Nanobody substitutions against a Rickettsiales response regulatory domain

The target is a response regulatory domain-containing protein from Rickettsiales, and the binder is a nanobody.

Target sequence: MPTIDKKKNVILFIDDEKICHTLVELIIPNFTDFKLVGAFDGEGAIELAARYANSLCLVISDVILPDMTGYDIFKTLKQNDKFAKLPFIFQTGLGSQEEELKKNINEGVQILYKPYNQTDLLAAIDKACPKEER

Starting nanobody, the first reference: EVQLVESGGGLVQPGGSLRLSCTTSTSISSLNTVGWYRQAPGKQRELVASILSGGYKNYADSMKGRFTISRDNARNTVFLEMNNLTTEDTAVYYCNADKLITFISAIDYWGQGTQVTVSS

Folding the sequences together gives this model.
Amino acid sequence: MPTIDKKKNVILFIDDEKICHTLVELIIPNFTDFKLVGAFDGEGAIELAARYANSLCLVISDVILPDMTGYDIFKTLKQNDKFAKLPFIFQTGLGSQEEELKKNINEGVQILYKPYNQTDLLAAIDKACPKEER
Amino acid sequence: EVQLVESGGGLVQPGGSLRLSCTTSTSISSLNTVGWYRQAPGKQRELVASILSGGYKNYADSMKGRFTISRDNARNTVFLEMNNLTTEDTAVYYCNADKLITFISAIDYWGQGTQVTVSS
Repeated sequence: MPTIDKKKNVILFIDDEKICHTLVELIIPNFTDFKLVGAFDGEGAIELAARYANSLCLVISDVILPDMTGYDIFKTLKQNDKFAKLPFIFQTGLGSQEEELKKNINEGVQILYKPYNQTDLLAAIDKACPKEER
Repeated sequence: EVQLVESGGGLVQPGGSLRLSCTTSTSISSLNTVGWYRQAPGKQRELVASILSGGYKNYADSMKGRFTISRDNARNTVFLEMNNLTTEDTAVYYCNADKLITFISAIDYWGQGTQVTVSS
């Protein structure tokens, strides 16, 4: 079946710290063909997800944000059929709990443990949004 | 263990209003999300509205402007005010709450449901 919409090229990055946005903005646009949009809290993230609903291919979210959790964002978006298959990457510093966390993770969810490097970030993105689907 | 008890359902004419209540057996502040789902005959259960512990309110697109969710923490009660009802709003309405287990998973609790019937 032919892929009609080739504009699934937007990554939503959610982090309450400006320096994290600056770092990711140096990596993703320079090493991929993705467009990066950033949110600093959960309400902003939900608004941007709705705005870019037809082009959004991936959400990368902190687990703790000023107004809600990354899980709150995930649950809220997944209640909308437009986002049913939208992959999520959660970034967290909780590295020693990986086995327990994976037991309760829905399909299409990855965990990226901080600190991560450019190679780890780009690999996670490629796994979530393979080039053949863009 | 969290128990949820709904009330306020019933029969109403088109254009009418109802207020649903959900009382929780534990403090609402100990829950991550409390809200309302509904299921009409032959359809899948769908979100109506929810409210997070921090106060953020989420509404399904089709309910915006007609339905209002609110809470009274002192009475451990979440309300759904439904206005301008139509026959398409006829369904069993369920209270739902969740409580986080990890930062990416939660346990859901469900009430038994209350019937809302919109008929002339």

Every structure here, and every gain, loss or tie in binding, is a computational estimate and not a measurement.

1. Take two residues in the nanobody's CDR3 loop. Leu100 lies against the target's Tyr71, on a helix, and Ile104 sits among the target's Phe90, Leu101 and Ile111. How would you characterise the effect of L100M/I104T on binding to the target? Unfavourable: binding is predicted to suffer, so the starting design remains the reference. The model gives no dependable placement for either new side chain. A likely reason is that threonine, smaller and more polar than isoleucine, suits those greasy neighbours less well, though the pair was only tested together.

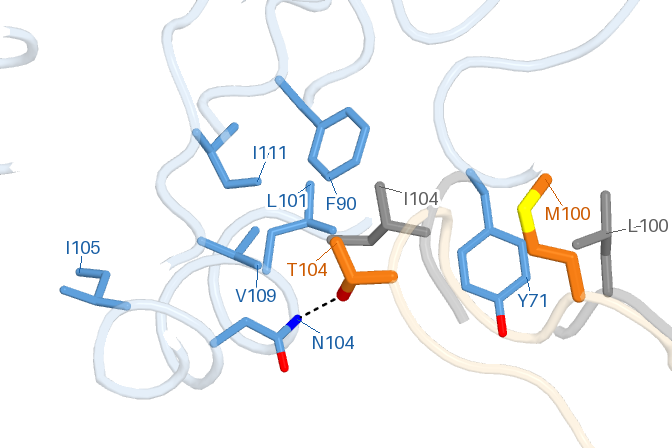
Close-up of L100M/I104T, with the old side chains in gray, the new ones in orange and target residues, including Tyr71, Phe90, Leu101 and Ile111, in blue. The close-ups each come from a single predicted structure, whose polar contacts are dashed; only those that persist from model to model count as bonds in the text.

2. Stay in CDR3. Ile101 has no steady contact with the target, while Ser105 rests on the target's Asn104, at a helix. True or false: relative to the reference, I101V/S105N would favor binding to the target? True, and by a large predicted margin; both substitutions are carried forward. Val101 still has no steady contact, and Asn105 still rests on Asn104. Elsewhere, the binder's Asn32 now meets Tyr71, Ser50 hydrogen-bonds to Gln79, and Asn58 reaches Thr76. The larger, more polar Asn105 may help, but the pair can't be separated.

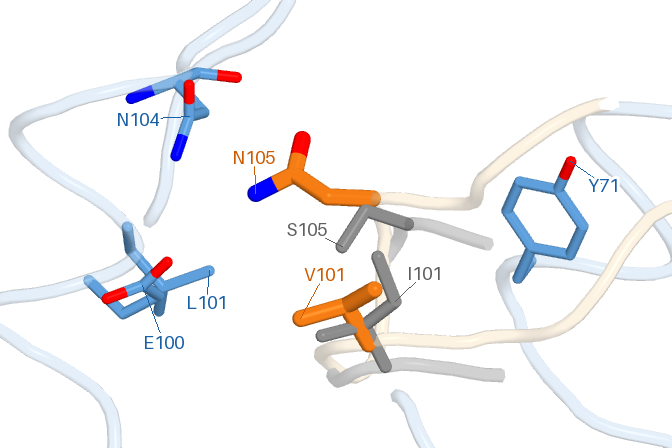
Close-up of I101V/S105N, with target residues Tyr71, Glu100, Leu101 and Asn104.

3. Now to CDR2. Ser50 hydrogen-bonds to the target's Gln79, and Tyr56 lies across Glu43, Ile46 and Met68. When comparing with the reference, could you kindly tell me whether the S50R/Y56D variant has improved binding to the target? No, binding is predicted to decline sharply, and the reference stands. No reliable new contacts can be read from the model. Aspartate gives up tyrosine's aromatic ring and brings a negative charge close to the target's Glu43, which probably hurts; how much the arginine adds is unknown.

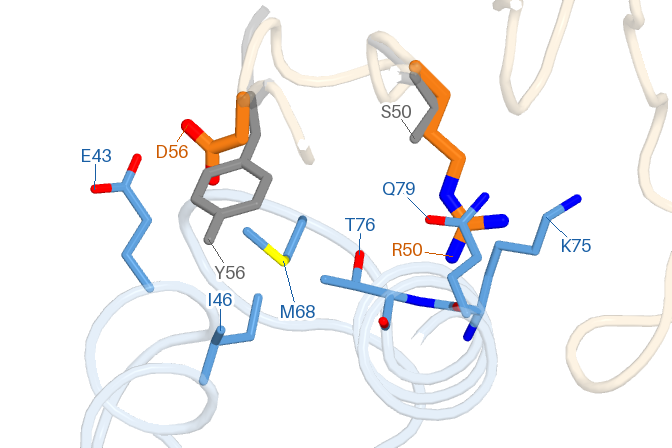
Close-up of S50R/Y56D laid onto the reference's pose, with target residues Glu43, Ile46, Met68 and Gln79.

4. Next, one residue from CDR1 and one from CDR3. Asn32 touches the target's Tyr71 and hydrogen-bonds to Asp72; Phe103 nestles among Val63, Phe90, Leu101 and Ile111. Does N32I/F103S strengthen how the binder holds onto the target? No, binding is predicted to get much weaker, and neither substitution is kept. The new side chains have no trustworthy position. Serine is small and polar where a large aromatic had greasy company, and isoleucine can't hydrogen-bond through its side chain. Either loss could matter.

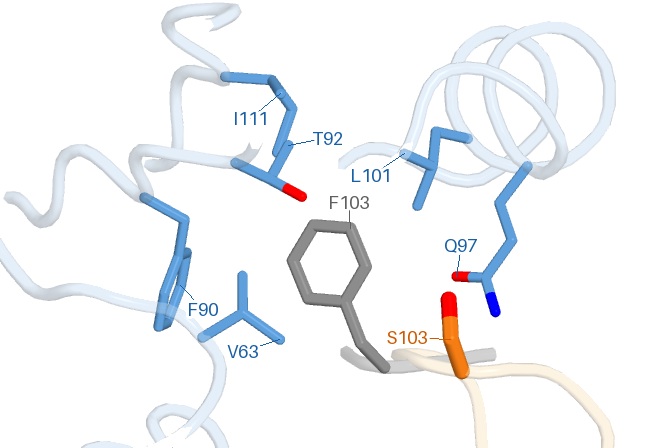
Close-up of F103S laid onto the reference's pose, with target residues Val63, Phe90, Leu101 and Ile111.

5. Here is a smaller change. Thr102, in CDR3, only grazes the target's Glu100 and Leu101. Assume T102S were introduced. Is binding to the target predicted to drop? No, it's predicted to rise, and Ser102 joins the reference. The new residue makes even less contact, brushing Leu101 alone. So the contacts don't account for the gain, and it is best left unexplained.

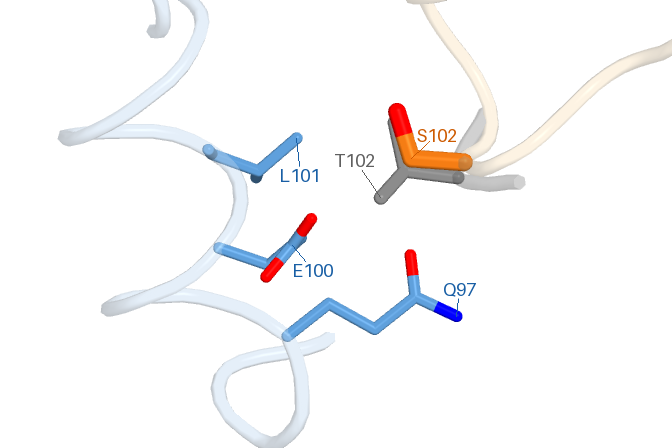
Close-up of T102S, with target residues Gln97, Glu100 and Leu101.

6. Return to CDR2, where Leu52 lies against the target's Asp72, and to CDR3, where Leu100 lies against Tyr71. How would you characterise the binding outcome of L52D/L100I? Impaired binding, by a wide predicted margin; the reference keeps both leucines. The variant has no settled interface to inspect. One plausible cause is charge: aspartate at position 52 would put a negative group near the target's own negative Asp72. The share due to L100I can't be told.

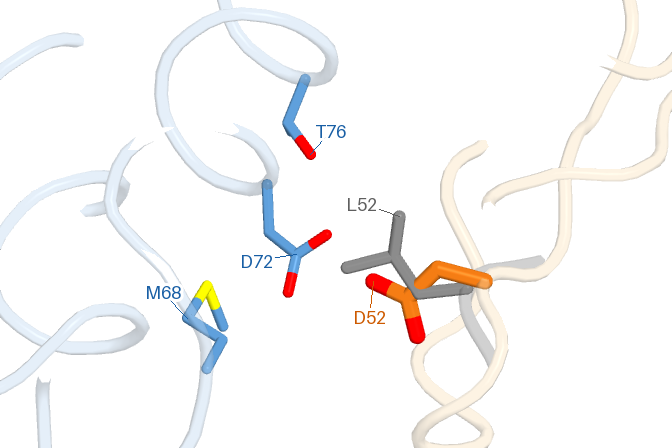
Close-up of L52D laid onto the reference's pose, with target residues Met68, Asp72 and Thr76.

7. Consider Leu52 again, still beside the target's Asp72, together with Gly54, a CDR2 neighbour with no steady contact. How would you characterise the effect of L52F/G54N on binding to the target? Favourable: binding is predicted to improve, and both substitutions are carried forward. Phe52 now covers Asp72, Lys75 and Thr76, while Asn54's side chain hydrogen-bonds to the backbone of Asp67. The binder's Tyr37 also gains a hydrogen bond to Gln79, though Thr33 loses Lys75 and Phe103 loses Phe90. The bigger aromatic and the new polar side chain both add contact, and may share the gain.

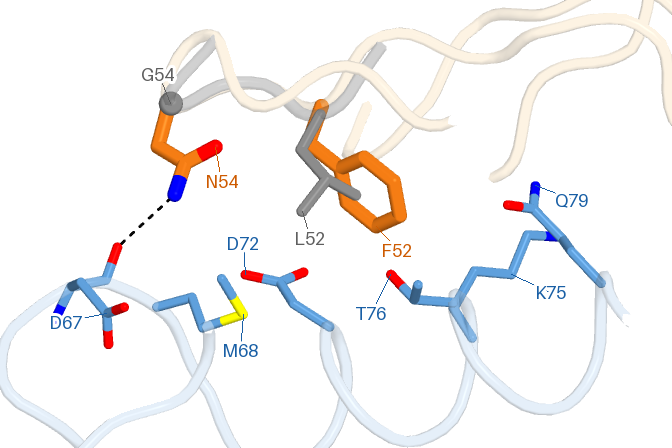
Close-up of L52F/G54N, with target residues Asp67, Asp72, Lys75 and Thr76.

8. What about a still larger aromatic? Phe52 covers the target's Asp72, Lys75 and Thr76, and Ile104 sits against Phe90 and Ile111. True or false: relative to the reference, F52W/I104K would favor binding to the target? False; it is predicted to disfavor binding strongly, and the reference is unchanged. No new contacts can be trusted. Lysine's positive charge is a likely misfit between Phe90 and Ile111, so this variant says little about tryptophan itself.

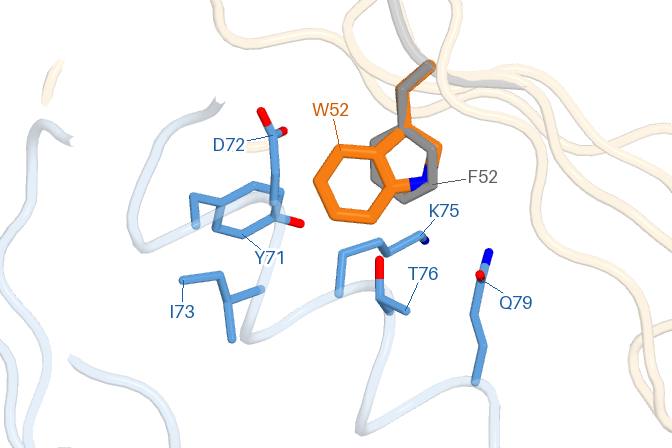
Close-up of F52W laid onto the reference's pose, with target residues Asp72, Lys75 and Thr76.

9. Asp98, in CDR3, hydrogen-bonds to the target's Tyr71 and forms a salt bridge with Lys75. When comparing with the reference, could you kindly tell me whether the D98Y variant has improved binding to the target? No, binding is predicted to decline by a large margin, and Asp98 stays. The tyrosine has no dependable placement. This substitution stands alone, so the loss belongs to it: tyrosine lacks the negative charge that pairs with Lys75, which is the probable reason.

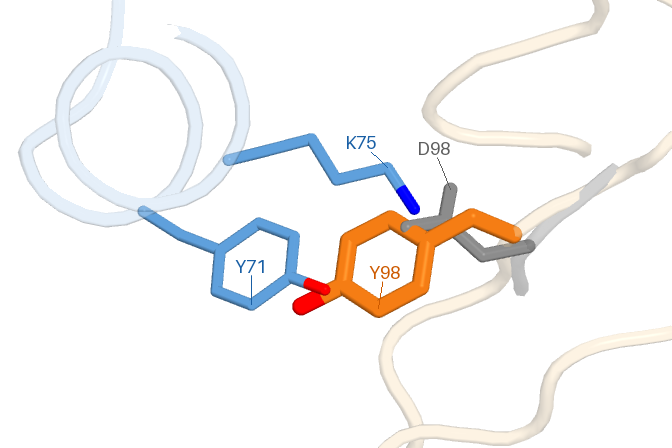
Close-up of D98Y laid onto the reference's pose, with target residues Tyr71 and Lys75.

10. Now change Phe52 by itself, remembering that it covers the target's Asp72, Lys75 and Thr76. Does F52T strengthen how the binder holds onto the target? No, binding is predicted to get far weaker, and the phenylalanine is retained. The model settles on no clear interface. With nothing else altered, the loss can be put down to this position: threonine is smaller and has no aromatic ring, so it probably covers less of the helix.

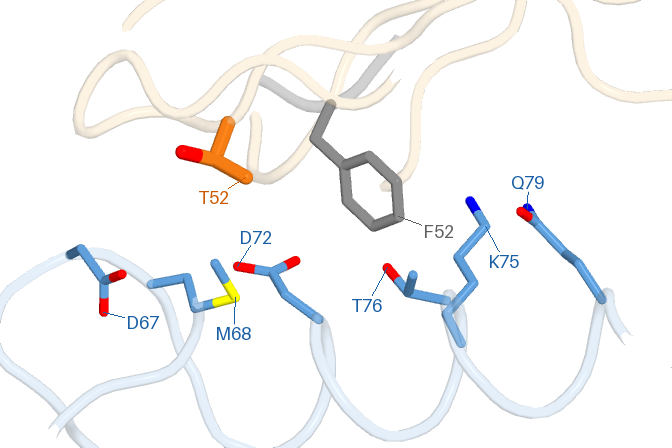
Close-up of F52T, with target residues Asp72, Lys75 and Thr76.

11. Asp98 pairs with the target's Lys75 and hydrogen-bonds to Tyr71, and Ala106, also in CDR3, rests on that same tyrosine. Assume D98E/A106K were introduced. Is binding to the target predicted to drop? Yes, predicted to drop steeply, so neither is adopted. Again no new contacts can be relied on. Glutamate keeps the negative charge but is longer, while lysine replaces a small side chain with a long, charged one. Size may be the trouble at either position; the variant doesn't say which.

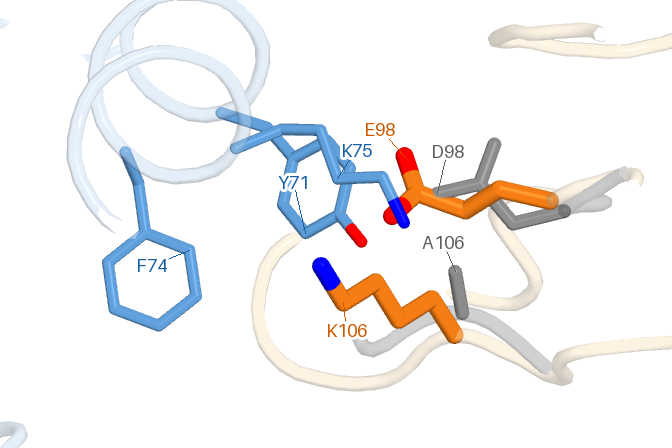
Close-up of D98E/A106K laid onto the reference's pose, with target residues Tyr71 and Lys75.

12. Asn96, in CDR3, makes only slight contact with the target's Lys75, while Ile104 keeps its place against Phe90 and Ile111. How would you characterise the binding outcome of N96S/I104L? Impaired binding, with a large predicted loss; the reference is kept. The variant's interface can't be read with confidence. Leucine is as greasy as isoleucine and much the same size, so the earlier contacts don't explain so big a fall, nor do they show which substitution causes it.

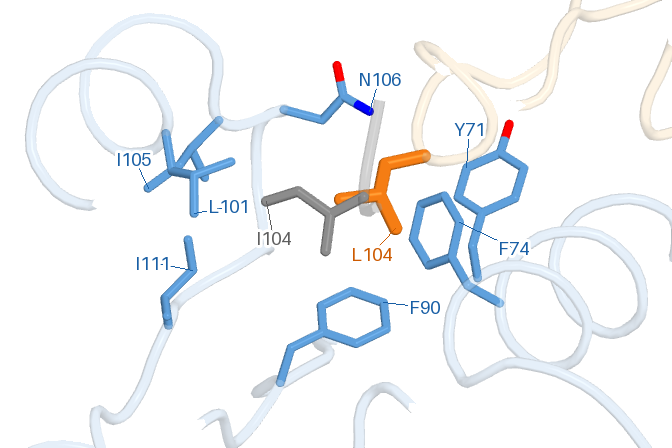
Close-up of I104L laid onto the reference's pose, with target residues Phe90, Leu101 and Ile111.

13. Suppose position 52 goes back to leucine, giving up phenylalanine's cover of the target's Asp72, Lys75 and Thr76. At the same time Asn105, which touches Asn104 and hydrogen-bonds to its backbone, becomes glycine. How would you characterise the effect of F52L/N105G on binding to the target? Unfavourable: binding is predicted to suffer badly, and the reference holds. No firm contacts replace the old ones. Glycine has no side chain to make that hydrogen bond, and leucine has no ring; both may contribute.

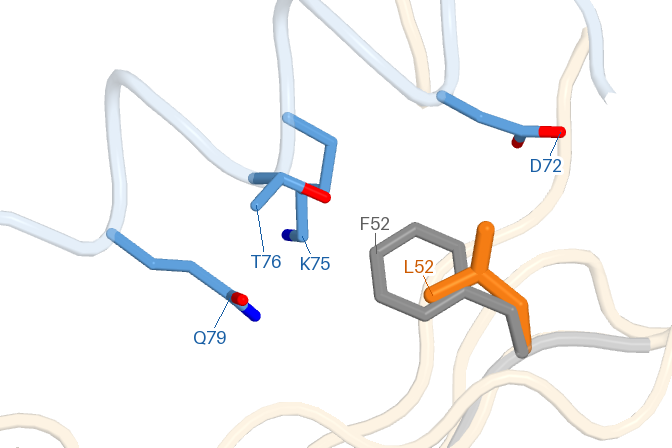
Close-up of F52L laid onto the reference's pose, with target residues Asp72, Lys75 and Thr76.

14. Asn32, in CDR1, hydrogen-bonds to the target's Asp72, and Phe52 lies over that residue, Lys75 and Thr76. True or false: relative to the reference, N32D/F52H would favor binding to the target? False; it is predicted to disfavor binding heavily, and both old residues remain. The new ones can't be placed with confidence. Aspartate at position 32 would set negative charge against negative Asp72, a likely penalty, though the more polar histidine may also play a part.

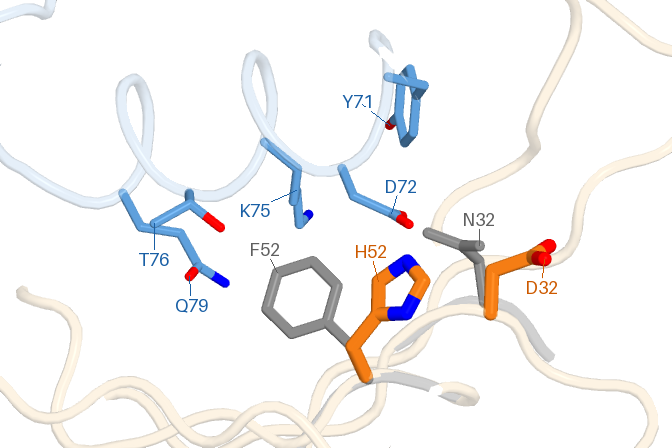
Close-up of N32D/F52H laid onto the reference's pose, with target residues Asp72, Lys75 and Thr76.

15. Tyr56 lies across the target's Glu43, Ile46, Met68 and Thr76, and Asn96 still makes slight contact with Lys75. When comparing with the reference, could you kindly tell me whether the Y56F/N96Y variant has improved binding to the target? No, binding is predicted to be on a par, and the reference is left as it was. Phe56 keeps all four contacts, which suggests that the aromatic ring matters more here than the hydroxyl. Tyr96 touches and hydrogen-bonds to Lys75, and Asp98 now meets Tyr71, yet these additions bring no predicted gain; the contacts don't say why.

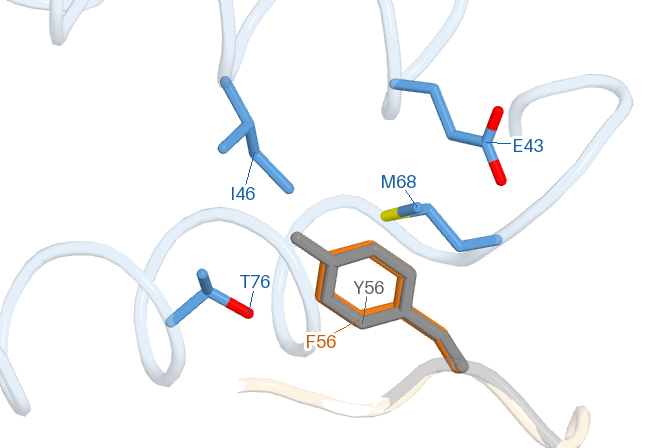
Close-up of Y56F, with target residues Glu43, Ile46, Met68 and Thr76.

16. Asn58, in CDR2, touches the target's Thr76 and hydrogen-bonds to Gln79; Phe103, in CDR3, sits among Val63, Thr92 and Leu94. Does N58K/F103Y strengthen how the binder holds onto the target? No, binding is predicted to get much weaker, and neither is carried forward. No new contacts can be established. Lysine is longer than asparagine and charged, and tyrosine adds a polar hydroxyl beside Val63 and Leu94. Either could be the misfit.

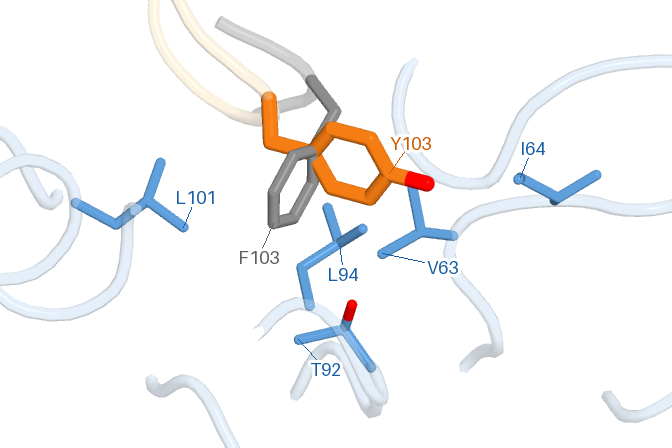
Close-up of F103Y laid onto the reference's pose, with target residues Val63, Thr92 and Leu94.

The best design overall is therefore the reference that came out of L52F/G54N. It carries I101V, S105N, T102S, L52F and G54N, and is predicted to bind far better than the starting nanobody.

Final nanobody: EVQLVESGGGLVQPGGSLRLSCTTSTSISSLNTVGWYRQAPGKQRELVASIFSNGYKNYADSMKGRFTISRDNARNTVFLEMNNLTTEDTAVYYCNADKLVSFINAIDYWGQGTQVTVSS

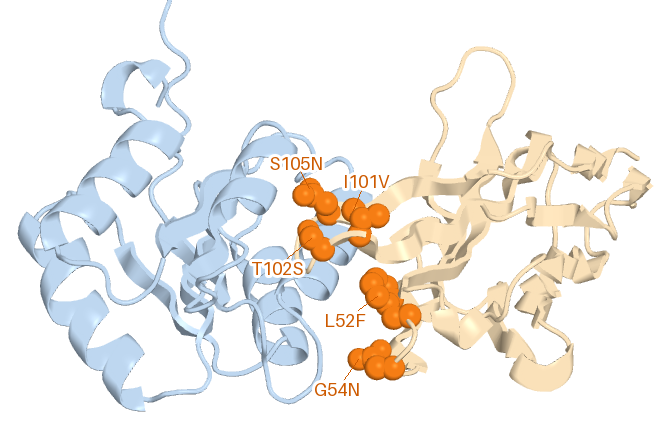
The whole final complex, with the target in pale blue, the binder in pale orange and the side chains that differ from the start as orange spheres.

What, then, does this target want from a binder? The predictions favor an aromatic side chain at position 52, over the target's Asp72, Lys75 and Thr76. Phenylalanine is the best one seen, threonine alone is costly, and tryptophan was never tested by itself. They favor an aromatic at 56 too, where phenylalanine seems to serve as well as tyrosine.

At 98, aspartate suits Lys75: tyrosine alone is costly, and glutamate failed only in company. Near Asp72, the predictions favor neutral asparagine at 32 and warn against added negative charge.

Deeper in CDR3, they favor keeping phenylalanine at 103 and isoleucine at 104, beside greasy target residues. Polar or charged replacements there all sat in losing variants, as did leucine at 104, but always with a partner. Leucine at 100 and small alanine at 106, both against Tyr71, are likewise safest left alone.

Asparagine at 105 and at 54 offers side-chain hydrogen bonds to the target's backbone, and both arrived in improved pairs. Serine at 102 is favored without a clear reason. Finally, extra contact is no guarantee: tyrosine at 96 gained a hold on Lys75, and its variant was predicted to be no better.